# Nanobody substitutions against an anti-sigma factor antagonist

Target, an anti-sigma factor antagonist: MIARLGTLGQEHPVTGVTIWRGCAVVHLAGELDLHNAPLLHRTLIELIDGGCRRVVVDATGLNFCDSVGLGVLIDAFKSMHAFSGELRLAAPDRNVRATLRMTGLIDVLGVRDTLQEVLDEFAD

Starting nanobody, numbered sequentially like the target: QVQLQESGGGLVQAGGSLRLSCAASGSIPSHYIMTWYRQAPGKQREWVATMLPFGTTLYASSVEGRFTLSRDNAKNTVYLQMNSLKPEDTAVYYCNLFSRTGFYWGQGTQVTVSS

Predicted starting complex, target first:
């Protein structure tokens, strides 16, 4: 239901959601910030409420993430953990990775270099 | 620009308590992450605790249950309440603010816990 997420069109951070062996892969592109983070939040909450317990946020196309964007990711991680689920962040670029390091959040999110690494881990 | 000032450090005996403050001034964004780090002599800087923009808090395992973050929005100040202090908590404590406009660091405040 990505198209239903509204008229924020060109700046929408979620480009697609793929369901793979009960795991949700949430694909991001562009910037994640105060203005569009609610769209990601809604997507993640809908997945959690729908019973998904394994989520990977694919940051391959993500070029920027501000404090609100990080907040959404961490809140989703804590929510998933509370239900004995898992959330991982895959393939953040150099700038997003540096931001995670500077905020102390890189170890919290279970960051991986590639989407395939996360999918391999979830298959176990 | 945002400027941060830590305060509340000092000398305290093991088992005691201190409250650190990180006061922000200047052009403060309405949404920010506030993080406390510490660095002991001869050691790498260690993440201590993080407060997310909407109030969620996260703690390093070494301090969880003993340290508590809180925020006074009217004063643009984040507090780190440190209870049951141990000699291992001795360090310079730094706060960091991350927002859309960038990262800002305080100068640090010394905490010394004697046995």
């Amino acid at each position: 239901m990505i198209a239903r997420l509204g008229t924020l069109g060109q700046e929408h951070p979620v480009t697609g959601v793929t369901i793979w062996r009960g795991c949700a892969v949430v694909h991001l592109a562009g910037e994640l910030d105060l203005h569009n983070a609610p769209l990601l939040h809604r997507t993640l909450i809908e997945l959690i409420d729908g019973g998904c317990r394994r989520v990977v946020v694919d940051a391959t196309g993500l070029n920027f993430c501000d404090s609100v964007g990080l907040g959404v990711l961490i809140d989703a991680f804590k929510s998933m953990h509370a239900f004995s689920g898992e959330l991982r962040l895959a393939a953040p670029d150099r700038n997003v990775r540096a931001t995670l390091r500077m905020t102390g959040l890189i170890d919290v999110l279970g960051v991986r270099d590639t989407l395939q690494e996360v999918l391999d881990e979830f298959a176990d | 620009q945002v400027q941060l000032q830590e305060s509340g450090g000092g000398l305290v005996q093991a088992g005691g308590s201190l409250r650190l403050s990180c006061a922000a001034s200047g052009s403060i964004p309405s949404h920010y992450i506030m993080t406390w780090y510490r660095q002991a002599p001869g050691k790498q800087r260690e993440w201590v605790a993080t407060m997310l923009p909407f109030g969620t808090t996260l703690y390093a395992s070494s301090v969880e249950g003993r340290f508590t973050l809180s925020r006074d929005n009217a004063k643009n100040t984040v507090y780190l309440q440190m209870n049951s202090l141990k000699p291992e908590d001795t360090a310079v404590y730094y706060c960091n603010l991350f927002s859309r406009t960038g990262f800002y660091w305080g100068q640090g405040t010394q905490v010394t816990v004697s046995s």

All structures and binding outcomes here are computed predictions, with no experimental measurement behind them.

## Trial 1: I33N and R100E

How do the binder substitutions I33N and R100E look for predicted binding?

Prediction: Very poor; binding deteriorates sharply.

In the starting design, CDR1's I33 rests on target S67 and L70, while CDR3's R100 forms salt bridges with target D33 and D66. The variant has no reliable pose. Glutamate may repel those aspartates, and asparagine may suit the leucine poorly, but the effects cannot be separated.

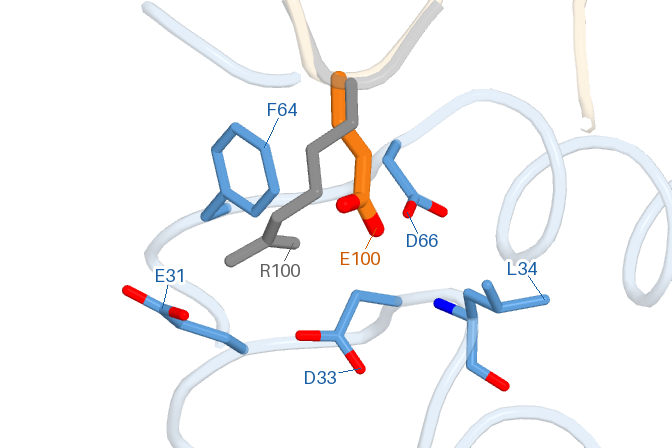
R100E laid onto the earlier pose near target D33 and D66, with the old side chain gray, the new one orange and target residues blue. Only one of the repeated predictions is pictured each time, with dashes for its possible hydrogen bonds; the text goes by what most predictions agree on, which may be fewer bonds.

## Trial 2: T50V and F54V

With T50V and F54V in CDR2, is the predicted binder stronger or weaker than the best design so far?

Prediction: Much weaker.

Binder T50 hydrogen-bonds to the backbone of target T103, and binder F54 lies against target V68. Valine lacks threonine's hydroxyl and phenylalanine's reach. Either loss could explain why the model cannot place this variant with confidence.

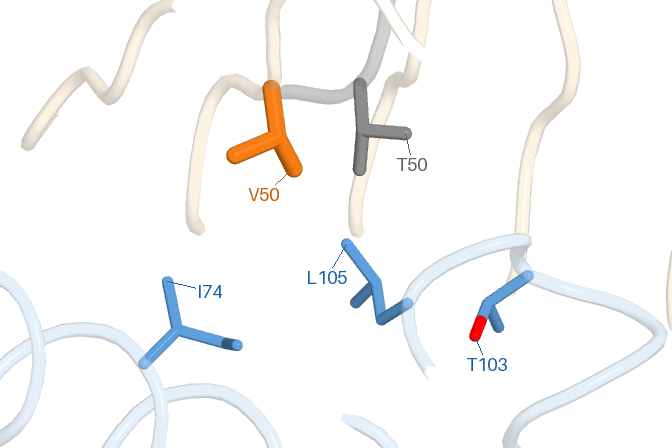
T50V beside target I74, T103 and L105.

## Trial 3: H31Y

Is the CDR1 variant H31Y expected to gain or lose affinity?

Prediction: Likely neither; affinity roughly holds.

Like histidine, tyrosine packs against target L34 and V68 and hydrogen-bonds through its backbone to target S67. Either ring appears to serve, and the starting design remains the best so far.

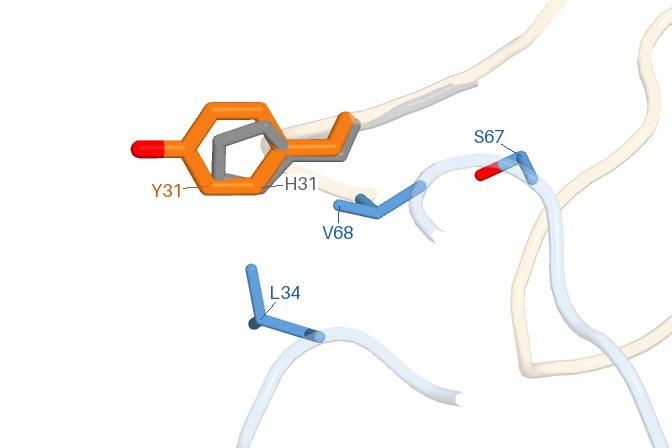
H31Y with target L34, S67 and V68.

## Trial 4: I33L and L58Q

Can I33L in CDR1 with L58Q in CDR2 be regarded as beneficial for modelled binding?

Prediction: No, the pair is detrimental.

Leucine shifts the branch point of the side chain touching target S67 and L70. Glutamine puts a polar amide where binder L58 leans on target K78. Either could disturb packing, but the new pose is too uncertain to tell.

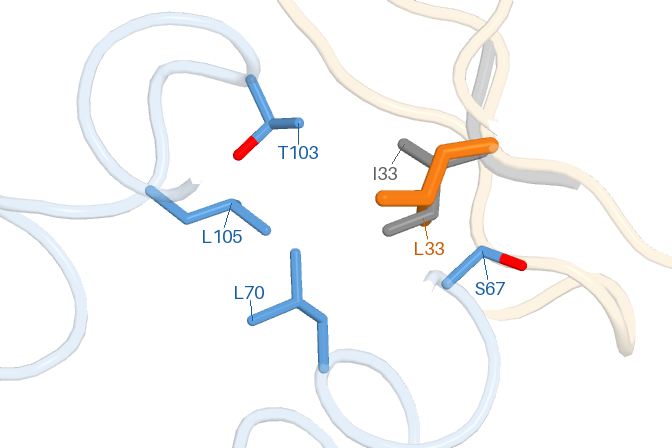
I33L near target S67, L70 and T103.

## Trial 5: F103T

True or false: with F103T in CDR3, is the binder predicted to fall behind the best design so far?

Prediction: True, it binds far less well.

Binder F103 covers target T99, M102 and T103. With threonine, no dependable pose emerges. This lone substitution suggests that a small polar side chain cannot replace the ring's broad nonpolar surface.

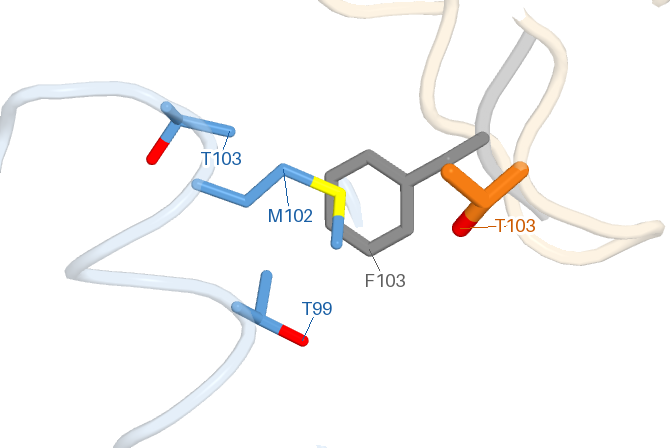
F103T facing target T99, M102 and T103.

## Trial 6: Y32Q and T50Q

What is the predicted outlook for binding with Y32Q and T50Q?

Prediction: Very poor; binding drops steeply.

CDR1's Y32 only grazes target S67, whereas binder T50 bonds to the backbone of target T103. Glutamine can form hydrogen bonds too, but may be too long for that spot. The variant's placement is unresolved, and losing the tyrosine could also matter.

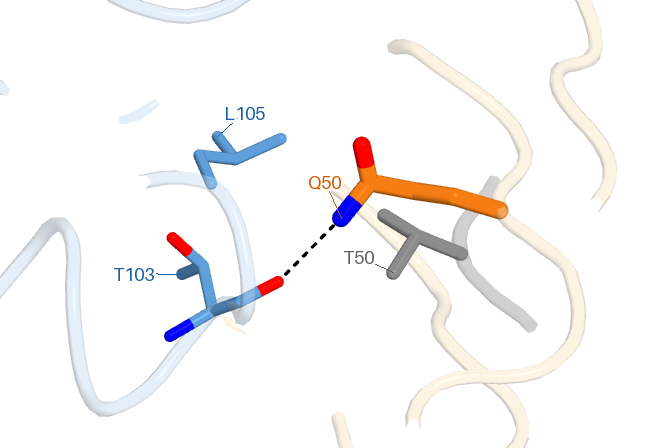
T50Q near target T103 and L105.

## Trial 7: T50Y and T57N

Which better describes the modelled CDR2 variant with T50Y and T57N, a stronger binder or a weaker one?

Prediction: A weaker one.

Tyrosine may crowd the place where binder T50 meets target T103. Binder T57 bonds to target K78 through its backbone, which asparagine could in principle still do. Without a trustworthy pose, neither idea can be checked.

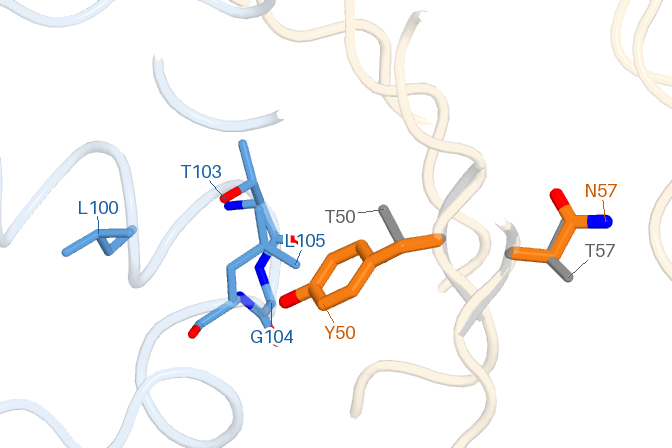
T50Y and T57N overlaid on the earlier pose, with target T103, G104 and L105.

## Trial 8: F98R and R100P

Should F98R and R100P in CDR3 raise or lower predicted affinity?

Prediction: They are likely to lower it greatly.

Binder F98 nestles among target D66, S67, L70, T99 and T103, a partly nonpolar site that may accept arginine poorly. Proline gives up binder R100's salt bridges and constrains the loop. The model finds no convincing arrangement for the pair.

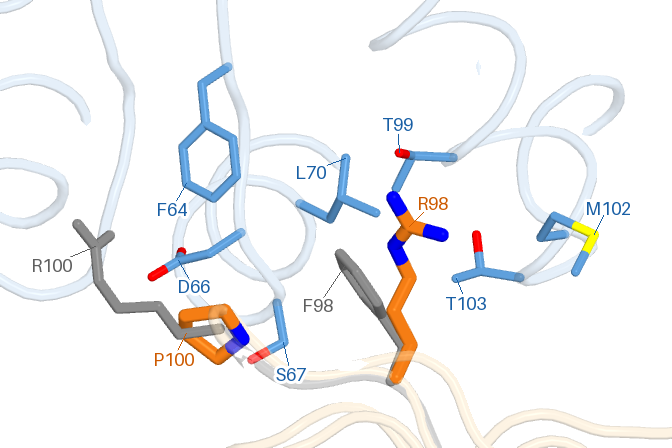
F98R and R100P superimposed on the earlier pose, near target D66, L70 and T103.

## Trial 9: H31K and F98R

Are the binder substitutions H31K and F98R expected to help engage the target?

Prediction: No, they are highly detrimental.

Lysine replaces the ring against target L34 and V68, and arginine replaces the ring beside target L70. Both bring charge to nonpolar surfaces, a plausible reason why docking is uncertain even with binder R100 retained.

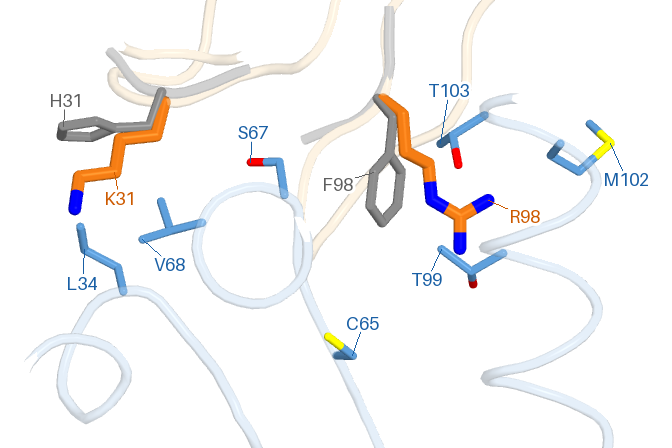
F98R and H31K placed on the earlier pose, with target L34, V68 and T103.

## Trial 10: T56N and L58I

Is it true that T56N and L58I in CDR2 weaken predicted binding?

Prediction: False; it binds better now.

Binder N56 keeps threonine's hydrogen bond to target D75 and its packing on target K78, and adds a hydrogen bond to that lysine. Binder position 58 trades contact with K78 for target F77 and V108. The amide's extra bond or the more hydrophobic packing could be responsible. Both substitutions are carried forward.

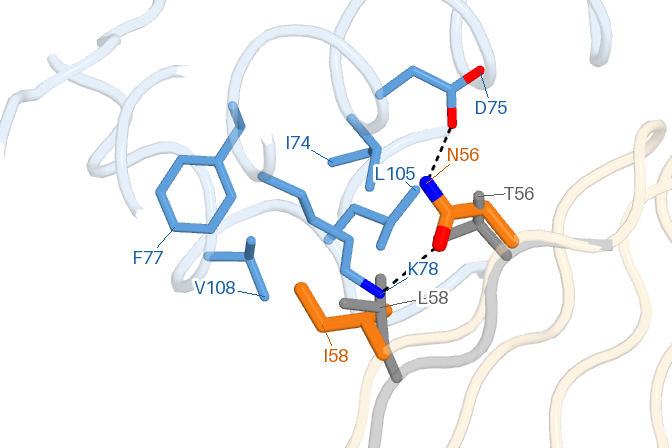
L58I and T56N among target D75, F77, K78 and V108.

## Trial 11: F98E and R100H

How does modelled binding fare with F98E and R100H in CDR3?

Prediction: Very badly; it falls a long way.

Glutamate replaces the binder's ring with a negative charge near target D66. Histidine, shorter than arginine and mostly neutral, probably cannot sustain the salt bridges to target D33 and D66. No pose is well supported, so neither substitution can be singled out.

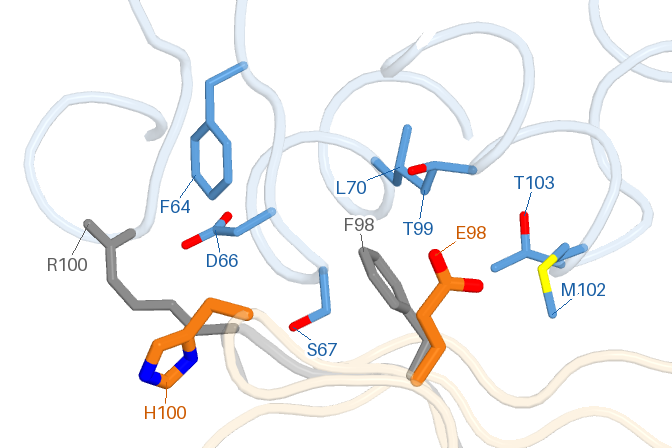
F98E and R100H set onto the earlier pose, near target D66, S67 and L70.

## Trial 12: P29S and T57A

Do P29S and T57A make a stronger or a weaker predicted binder?

Prediction: Neither; it binds about equivalently.

CDR1 position 29 has no lasting target contact with either residue. Binder A57 keeps the backbone hydrogen bond to target K78, suggesting that threonine's hydroxyl is dispensable. Binder P53 shifts from target S67 to G71, and binder R100 picks up target L34. Neither substitution is kept.

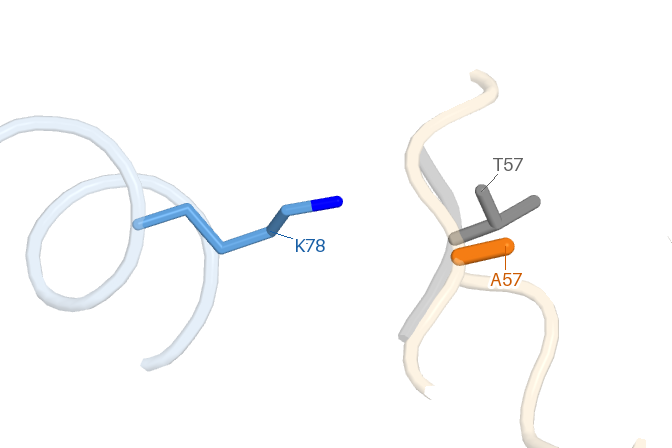
T57A next to target K78.

## Trial 13: L52M

Is the CDR2 variant L52M likely to gain or lose modelled affinity?

Prediction: Likely to gain a great deal.

In the best design so far, binder L52 touches target I74. Methionine also reaches target L70 and L105, so its longer, flexible chain appears to fill this hydrophobic patch better. Binder P53 and F54 settle against target G71, while binder H31 leaves target L34 and P53 leaves target S67. L52M is carried forward.

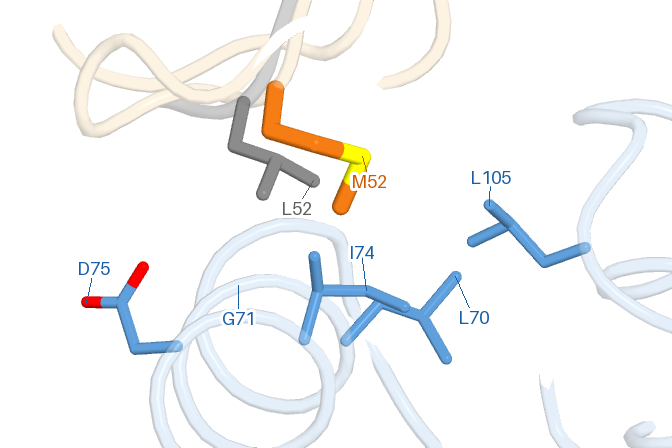
L52M with target L70, I74 and L105.

## Trial 14: I33M

Does I33M in CDR1 count as beneficial for predicted binding?

Prediction: No, it is very detrimental.

Binder I33 now sits against target S67, L70 and T103. Methionine is also hydrophobic, yet leaves the pose in doubt. Together with the asparagine and leucine variants, this suggests that isoleucine's compact, beta-branched shape matters.

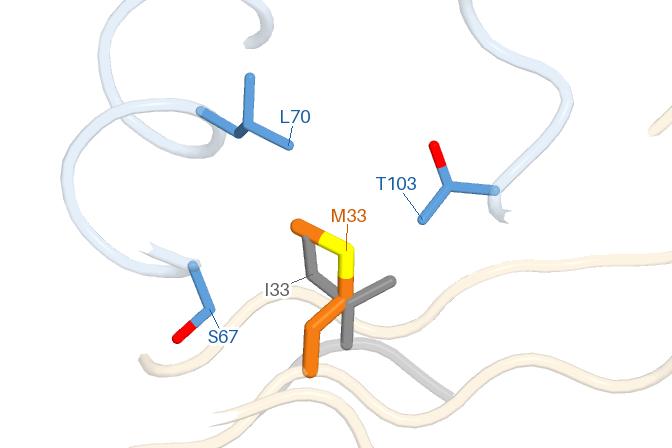
I33M beside target S67, L70 and T103.

## Trial 15: I33M and F54G

True or false: do the binder substitutions I33M and F54G reduce predicted affinity?

Prediction: True, and by a wide margin.

Here M33 keeps isoleucine's partners, but G54 loses the ring's packing on target G71 and D75. Binder P53 also leaves G71, and framework Y37 loses its bond to the backbone of target R101, although binder H31 regains target L34. Since I33M alone fares very poorly, glycine's share is unclear.

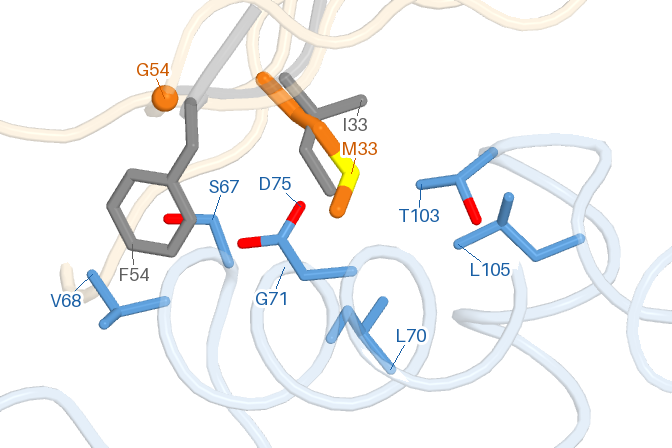
I33M and F54G with target S67, L70, G71 and D75.

## Trial 16: F54L and F103W

How do the binder substitutions F54L and F103W look for computed binding?

Prediction: Very poor; binding weakens greatly.

Binder L54 makes no persistent contact where phenylalanine meets target G71 and D75. Binder W103 keeps target T99 and M102 and adds T103, but binder R100 loses its salt bridge to target D33. These losses may outweigh the larger ring's added contact, though neither substitution is tested alone.

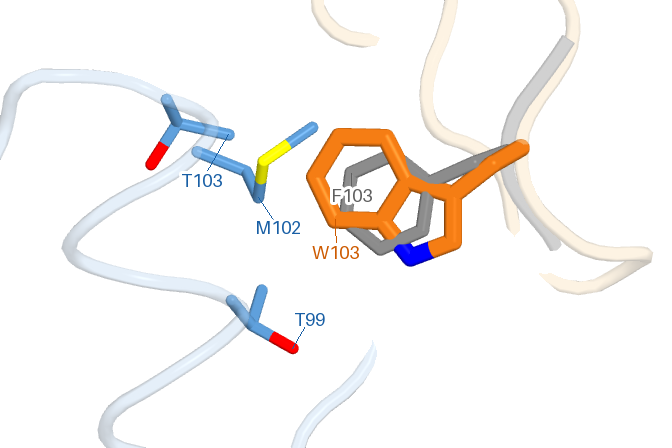
F103W against target T99, M102 and T103.

## Trial 17: H31Y and I58L

With H31Y and I58L, is the modelled binder stronger or weaker than the best design so far?

Prediction: Stronger.

Binder Y31 keeps the contact with target V68 and the backbone bond to target S67, and recovers target L34. Binder L58 touches target I74 and V108, just as isoleucine does, while binder N56 loses its bond to target D75.

H31Y makes little difference in trial 3, where histidine already reaches L34. Restoring that contact may help here, but the return to leucine could also contribute. Both substitutions are carried forward.

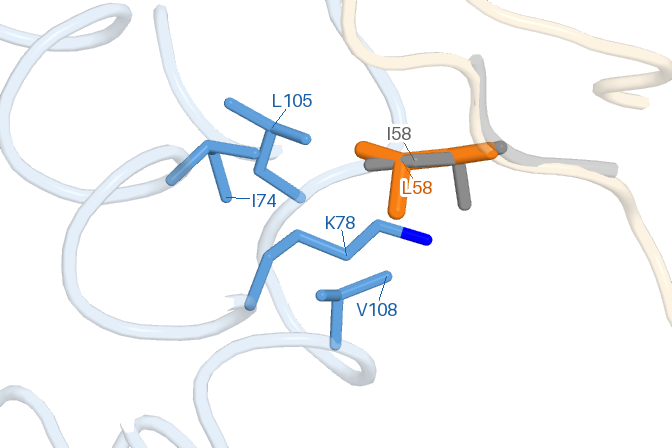
I58L near target I74 and V108.

## Trial 18: S99H and R100V

Would S99H and R100V in CDR3 be expected to add affinity or cost it?

Prediction: Likely to cost affinity.

Binder position 99 only brushes target S67 with either residue. Binder V100 packs against target F64 and D66 but cannot form arginine's salt bridges to target D33 and D66. The new packing probably fails to make up for the lost charge pairing.

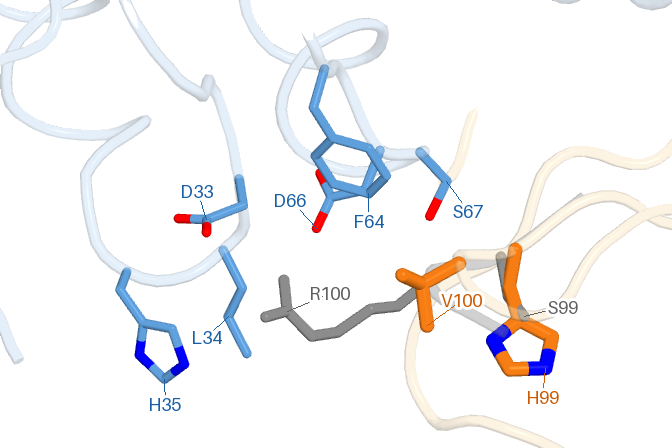
R100V and S99H near target D33, F64, D66 and S67.

## Trial 19: Y32S and S99L

Can the binder substitutions Y32S and S99L be considered helpful for predicted engagement?

Prediction: No, they are strongly detrimental.

Both positions merely skim target S67, before and after. Binder R100 gains packing on target L34 and backbone hydrogen bonds with S67, while binder Y31 loses L34. These contacts do not explain so large a drop; altered support for the loops is one possibility.

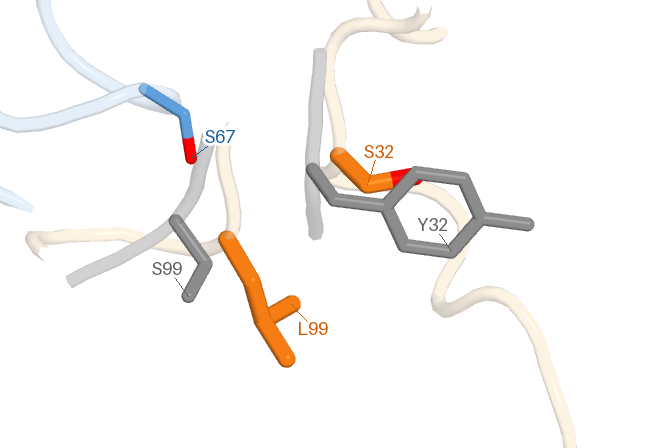
Y32S and S99L near target S67.

## The resulting design and what the target wants

The best design overall, from trial 17: QVQLQESGGGLVQAGGSLRLSCAASGSIPSYYIMTWYRQAPGKQREWVATMMPFGNTLYASSVEGRFTLSRDNAKNTVYLQMNSLKPEDTAVYYCNLFSRTGFYWGQGTQVTVSS

It carries H31Y, L52M and T56N, with position 58 back to leucine. Its interface is modelled with confidence, and it is predicted to bind far better than the starting design.

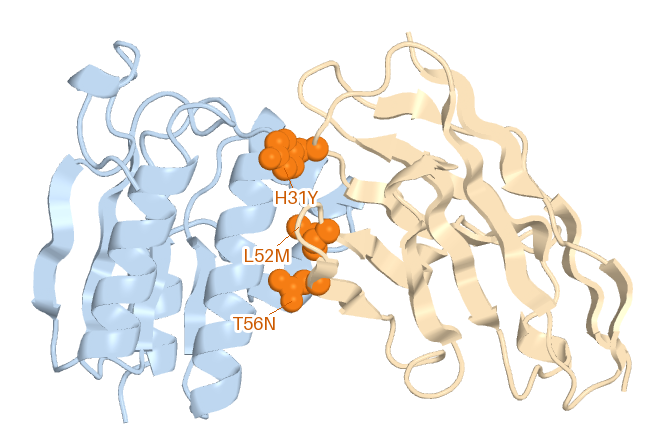
The final complex, with the target pale blue, the binder pale orange and side chains that differ from the start shown as orange spheres.

The predictions favor close hydrophobic packing on the target's helices. The clearest gain comes from methionine at binder 52, reaching target L70, I74 and L105. Around it, they favor isoleucine at binder 33, leucine or isoleucine at 58, and aromatic rings at 31, 54, 98 and 103. Of those rings, F98 lies against target L70 and its neighbors, and F103 covers target T99 and M102.

Among polar contacts, the models favor arginine at binder 100 for target D33 and D66, a short hydrogen-bonding threonine at 50 for the backbone of target T103, and asparagine at 56 beside target K78. Binder 57 bonds through its backbone and tolerates alanine. Framework Y37, W47 and W105 meet the target between R101 and G104, but remain untested.

The predictions argue against charge at binder 98, losing the positive charge at 100, shrinking the rings at 54 or 103, and reshaping I33 or T50. They also urge caution at binder 32 and 99, despite their faint contacts. Most of these preferences rest on paired substitutions; the evidence is most direct for M52, I33 and F103.